# A minibinder on the face of a four-helix bundle

The binder covered a largely helical surface of a four-helix bundle protein from Cyclobacteriaceae. Hydrophobic side chains ran along this face, interspersed with lysines and arginines, and the target's N-terminal segment lay at one edge.

Target sequence: MAKYERFEDLPVWRHAIKIGVRIYQLAESERLAKDYCAKDQLIGSAISISNNIAEGFKYNQNRQFIRFLEIAKGSAGELRSQLFCYSK

Starting sequence of the 89-residue binder: MSKEEKEIEELLLEIFILEQEIWLAILFGDDEFGDKIEKMSEEKFDEILKRPEIRELLKELAKAYDSDNFEEYHKIFEKLIEEILKILE

Predicted structure:
């Protein structure tokens, strides 16, 4: 926490944003553009990863940051599961 | 394999890698290893993740995770940490 001034400087946050961008790009694919339910689920899960990392960072307490990182980790697992099911 | 299928396969692995990156931050936030990971530039971290030996370990880790083989997962995870530390020396 004290090592970075802003959540935008966290490598893990930047990596989550890059995943989100790739999910948005995938959501514009011919297959997904017509399936609003799957599209909304994928985008929501992707955004949840970076949002929870940023939210946890704001508390300036390691315990609270870890709590939000646990939520972000769950969102990453959820996104992966949703994308896997879509790929089948 | 279609271009979209390739992108999805790569994305599934990258999401898994992100999940493990978050897990490392949870486990090692106040640890000497965690400090090394946090000090590392994004470019250096990305370079490490592109190494064939690291990517193979991550793929094996994902397989163990997906099959609920927690003993194998932990064994591979410890080896992954060891290999990253060797690179950082």
């Amino acid at each position: 926490m004290a090592k970075y001034e802003r959540f935008e400087d966290l490598p893990v946050w930047r990596h989550a944003i890059k995943i989100g961008v790739r999910i948005y790009q995938l959501a514009e694919s011919e297959r997904l553009a017509k399936d609003y339910c799957a599209k909304d689920q994928l985008i929501g899960s992707a955004i949840s990863i970076s949002n929870n990392i940023a939210e946890g960072f704001k508390y300036n307490q390691n315990r609270q940051f870890i709590r939000f990182l646990e939520i972000a980790k769950g969102s990453a697992g959820e996104l992966r599961s949703q994308l896997f099911c879509y790929s089948k | 394999m279609s271009k979209e299928e390739k992108e999805i396969e790569e994305l599934l692995l990258e999401i898994f890698i992100l999940e493990q990156e978050i897990w490392l931050a949870i486990l090692f936030g106040d640890d000497e290893f965690g400090d090394k990971i946090e000090k590392m530039s994004e470019e250096k971290f990305d370079e490490i993740l592109k190494r064939p030996e690291i990517r193979e370990l991550l793929k094996e880790l994902a397989k163990a995770y997906d099959s609920d083989n927690f003993e194998e997962y932990h064994k591979i995870f410890e080896k992954l940490i060891e290999e990253i530390l060797k690179i950082l020396e």

The binder's first helix lay along this surface, reaching from target Leu26 and Leu83 past Ile19 to Val12 and Leu69. All structures and effects on binding described here were computed, not measured. Each step placed one or two mutations in the reference, the best design up to that point, and was judged against it.

## Position 38 and the target's N-terminal edge

In the first step, E38L was predicted to impair binding. Glu38, on the binder's second helix, had only grazed target Lys3 and Tyr4. Leucine found target Pro11, but binder Glu19 traded its salt bridge with target Lys73 for one with Arg80, and binder Asp30 lost its hydrogen bond to target Asn62. The new contact apparently did not repay these shifts.

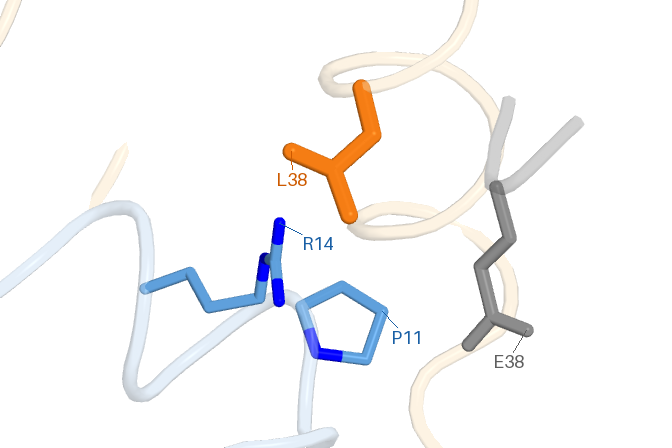
E38L near target Pro11 and Arg14, with the old binder laid onto the new pose, the old side chain gray, the new one orange and target residues blue. Here and below, any dashes link polar atoms that lie close in one sampled model; the text follows the consensus of the predictions, so the two can differ.

E38D also lowered predicted affinity. Aspartate kept the charge but made no lasting contact, and binder Glu21 lost its hydrogen bond to the target's Val12 backbone. Negative charge alone seemed insufficient here.

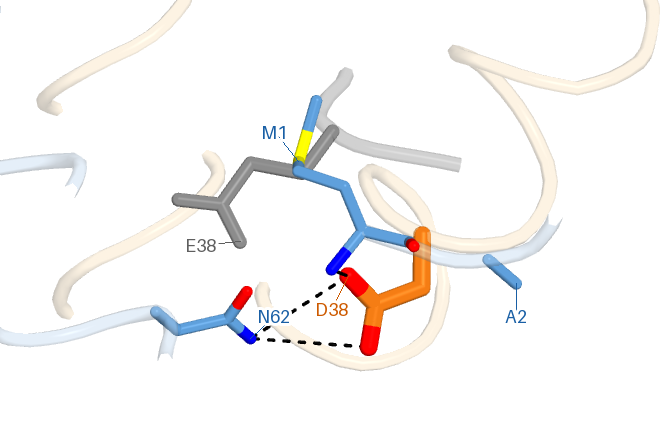
E38D with target Met1, Ala2 and Asn62, the old binder laid onto the new pose.

## The first helix and its flanking contacts

With L12Q, predicted binding was reduced. Binder Leu12 had rested against target Arg80, Leu83 and Phe84. Glutamine kept the backbone hydrogen bond to Arg80 but no longer packed against it, and binder Ile8 and Leu11 drew away from Leu83. A polar amide probably suited this greasy patch poorly.

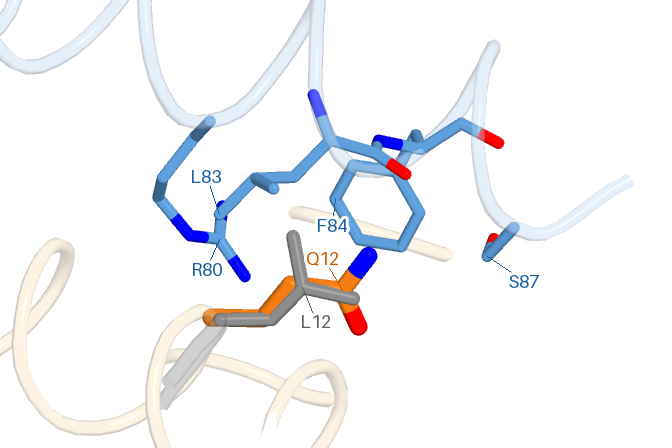
L12Q beside target Arg80, Leu83, Phe84 and Ser87.

The pair I26E+E42Y was predicted to impair binding. Binder Ile26 had lain against target Leu69 and Glu70; glutamate added a salt bridge to Lys73 but brought like charge close to Glu70. On the third helix, Tyr42 reached target Tyr4 and gave up Glu42's salt bridges to Arg14 and Lys18. Either mutation could have been responsible.

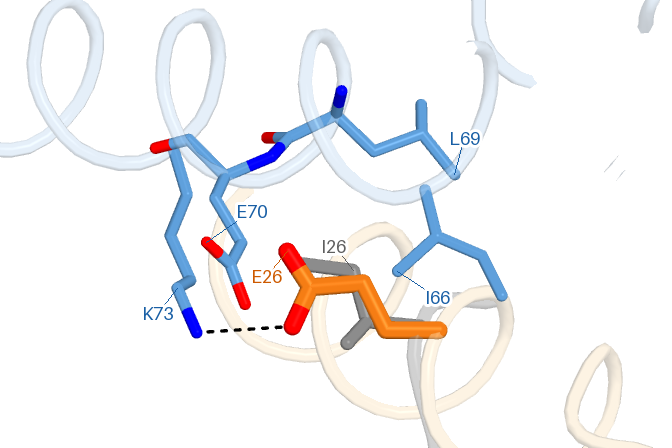
I26E among target Ile66, Leu69, Glu70 and Lys73.

Predicted affinity was lower with D66Y. Asp66, on the binder's fourth helix, had formed a salt bridge with target Arg80, whereas tyrosine merely brushed Arg80 and Phe84. The ring apparently offered little in place of the charge pair.

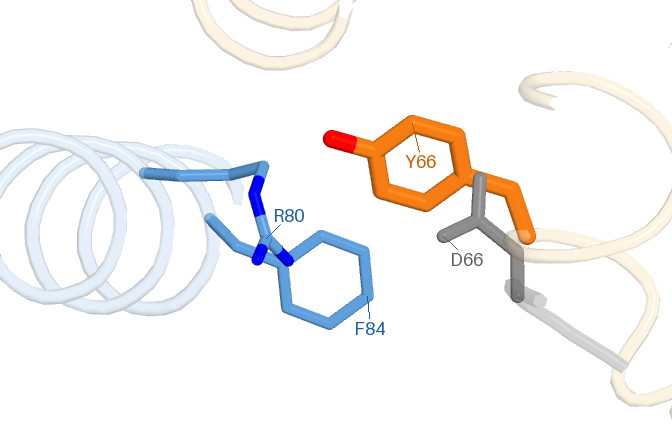
D66Y near target Arg80 and Phe84, the old binder laid onto the new pose.

I8N+E21I left predicted binding essentially unchanged and was not adopted. Asn8 touched target Ser87 instead of Ile8's partners Leu26, Leu83 and Tyr86. Ile21 stayed against target Val12 but lacked Glu21's hydrogen bonds to the Val12 backbone and His15. New contacts elsewhere, including binder Phe45 with target Pro11, may have compensated.

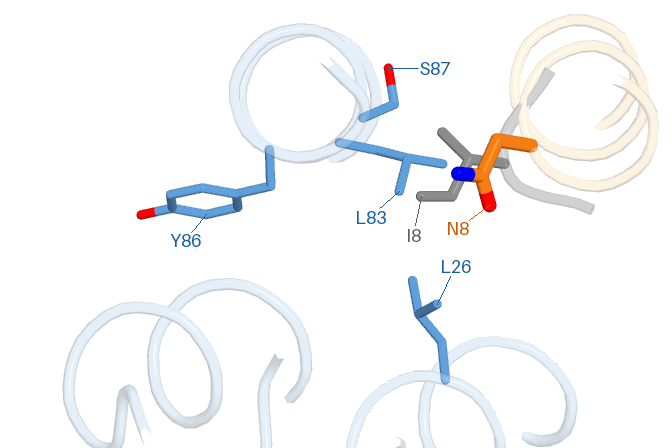
I8N with target Leu26, Leu83, Tyr86 and Ser87.

F16M+L18M reduced predicted binding sharply, although both methionines kept their predecessors' target partners: Arg80 for position 16, and His15, Ala16, Ile19 and Ile49 for position 18. The binder's Glu19 switched from target Lys73 to Arg80, and its Asp30 released Asn62. Flexible methionines may have fitted less snugly, but the contacts did not explain so large a drop.

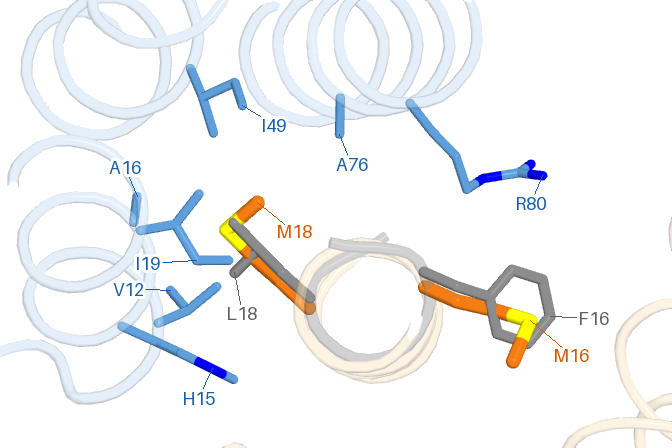
L18M and F16M with target His15, Ala16, Ile19, Ile49 and Arg80.

For E4R+D30A, predicted affinity was lower. Binder Arg4 hydrogen-bonded to target Tyr86 in place of Glu4's contacts with Leu26 and Arg31. In the loop after the first helix, alanine could not make Asp30's hydrogen bond to target Asn62. The two effects could not be separated.

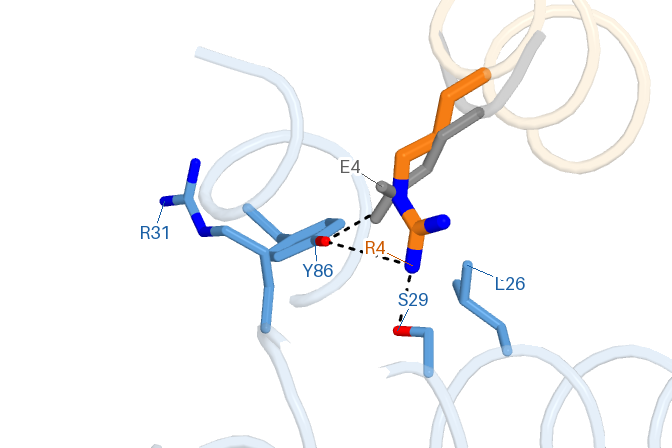
E4R near target Leu26, Ser29, Arg31 and Tyr86.

E10Q was predicted to impair binding. Both side chains only skimmed target Arg22, while binder Leu11 lost target Ile23 and binder Phe45 lost His15. Removing a negative charge near an arginine may have mattered, though the local contacts gave no clear reason.

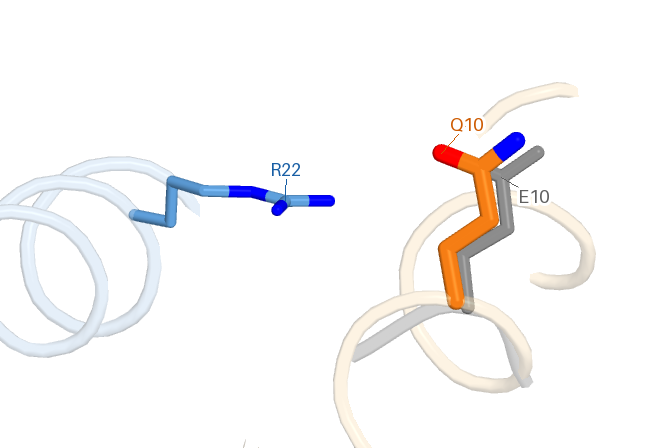
E10Q beside target Arg22.

L12K reduced predicted binding. Lysine gained a hydrogen bond to target Ser87 but, like glutamine, stopped packing against Arg80, and binder Leu11 again left target Ile23 and Leu83. Both results suggested that position 12 needed a nonpolar side chain.

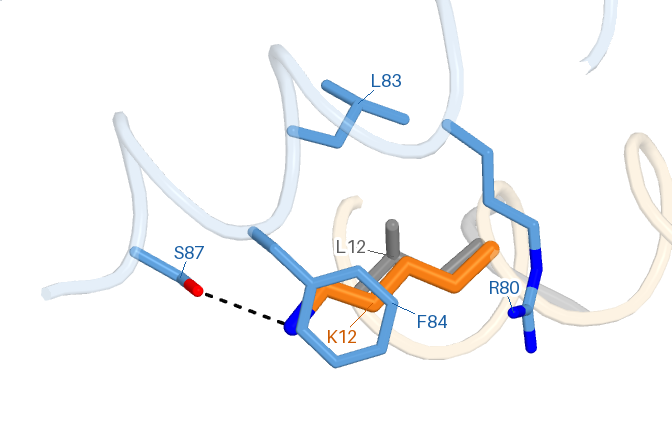
L12K beside target Arg80, Leu83, Phe84 and Ser87.

## Facing target Ile19, Val12 and Leu69

E14Q+A25L was predicted to improve binding and became the reference. Binder Glu14 had hardly reached target Ile19 and Arg22, and Ala25 had only grazed Leu69. Now Gln14 settled against Ile19 and Leu25 against target Val12, while binder Glu38 met target Met1. Added nonpolar contact plausibly outweighed the loss of Glu21's hydrogen bond to the Val12 backbone, though neither mutation was tested alone.

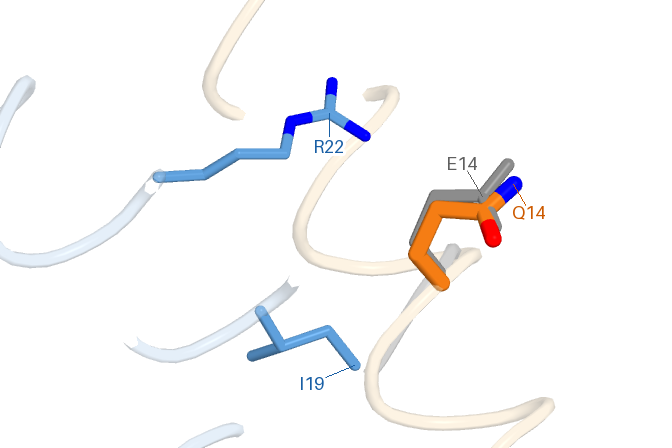
E14Q beside target Ile19 and Arg22.

On this new reference, E4P+L25F lowered predicted affinity. Binder Phe25 extended beyond target Val12 to Met1, Leu10, Phe65 and Leu69, but Pro4 lost the contacts Glu4 now had with target Leu26 and Tyr86. Binder Glu7's salt bridge to target Arg22 also disappeared. Proline may have disturbed the helix, or the ring may have shifted the pose.

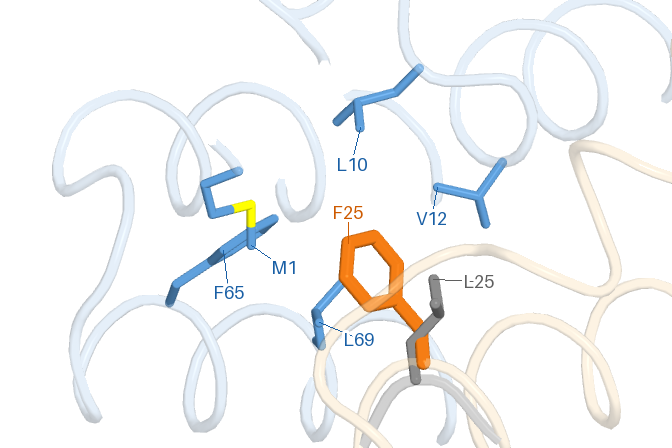
L25F among target Met1, Leu10, Val12, Phe65 and Leu69.

Predicted binding was reduced by I26M. Methionine retained target Leu69 and Glu70 but not Lys73, which Ile26 also touched in this reference. Together with the earlier glutamate, this hinted that compact, branched isoleucine fitted the site better.

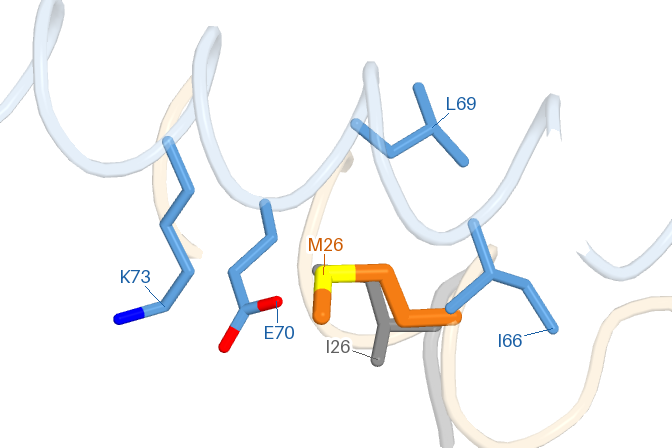
I26M among target Ile66, Leu69, Glu70 and Lys73.

## The loop and the outer helices

G29V was predicted to impair binding. The loop glycine had scarcely met target Met1 and Asn62, whereas valine nestled against Asn62, Phe65 and Ile66. However, binder Glu19 lost target Lys73 and binder Glu21 left Val12. The loop may have needed glycine's backbone freedom.

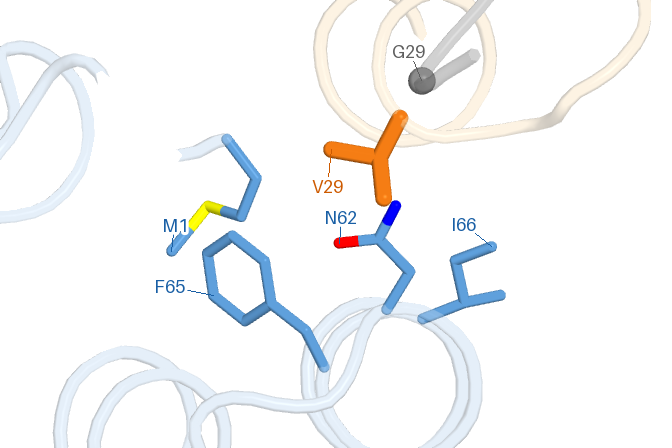
G29V with target Met1, Asn62, Phe65 and Ile66.

With K39F, predicted affinity was much lower. Lys39, on the second helix, had only brushed target Lys3 and Tyr4, and phenylalanine only brushed Tyr4. Binder Glu21 and Phe45 stopped packing against target His15, and binder Glu38 left Met1. The slight contacts at position 39 itself could not account for the size of the effect.

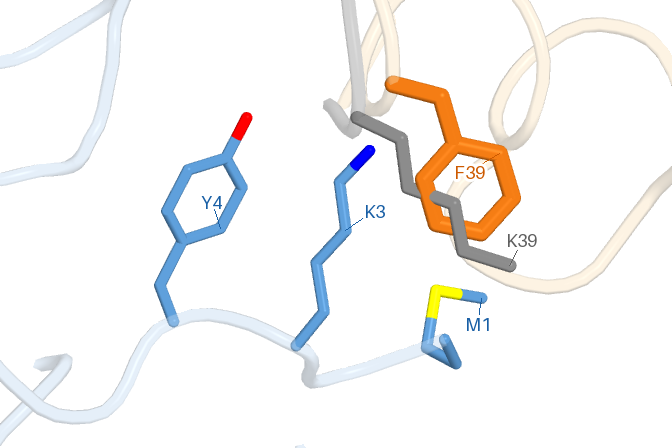
K39F near target Met1, Lys3 and Tyr4.

E38P reduced predicted binding. In this reference, binder Glu38 lay against target Met1 and Ala2 and made hydrogen bonds with Ala2 and Tyr4. Proline kept none of these and may have strained the helix. As with leucine and aspartate, the result suggested that glutamate's combination of reach and polarity mattered.

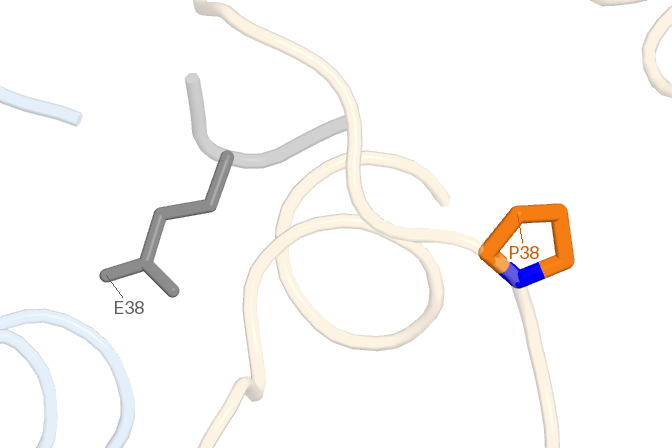
E38P, with the old binder laid onto the new pose and no target residue close enough to be drawn.

H74Y was predicted to improve binding and was kept. Neither side chain, on the binder's fifth helix, made lasting contact with the target. Binder Ile26 even lost target Lys73, and binder Glu42 lost its salt bridge to Arg14. The contacts did not explain the gain, which may have arisen within the binder's own fold.

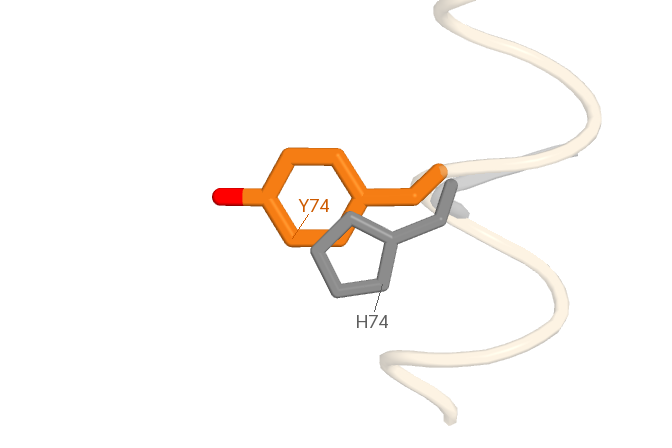
H74Y, with no target residue close enough to be drawn.

## The interface as a whole

The best design carried E14Q+A25L+H74Y. Its predicted affinity was higher than that of the starting binder, and its interface was modelled with confidence.

Final sequence: MSKEEKEIEELLLQIFILEQEIWLLILFGDDEFGDKIEKMSEEKFDEILKRPEIRELLKELAKAYDSDNFEEYYKIFEKLIEEILKILE

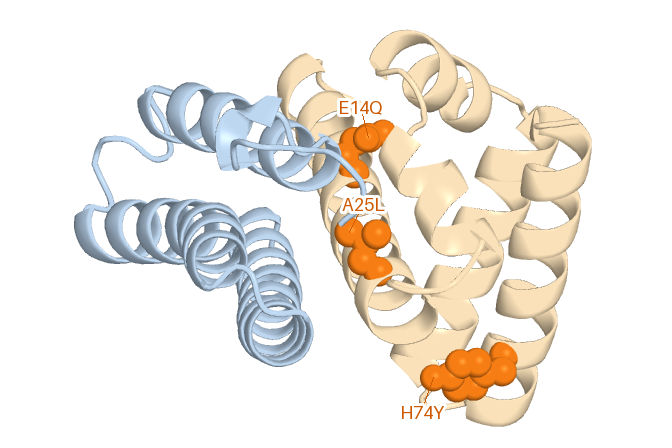
The final complex, with the target pale blue, the binder pale orange and side chains that differ from the start as orange spheres.

The predictions favored a hydrophobic stripe along the binder's first helix: Leu11, Leu12, Ile15, Leu18, Ile22 and Ile26, covering the target from Leu83 and Phe84 through Ile19 to Leu69, with Phe16 against Arg80. Of these, positions 11, 15 and 22 were never varied. Binder Gln14 and Leu25, favored as a pair, extended the cover at target Ile19 and Val12, while positions 8 and 21 tolerated joint replacement.

Around that stripe, the models favored acidic binder side chains: Glu19 for target Lys73, Glu42 for Lys18, Asp66 for Arg80, Asp30 for Asn62 and Glu38 for the N-terminus. They also preferred Gly29, Lys39, Glu10 and Tyr74, despite little or no direct contact. By these predictions, the things to avoid were polar residues at position 12, methionine at 26 or at 16 and 18 together, aromatic rings at 39 or 66, and extra local contacts bought at the expense of the existing interface.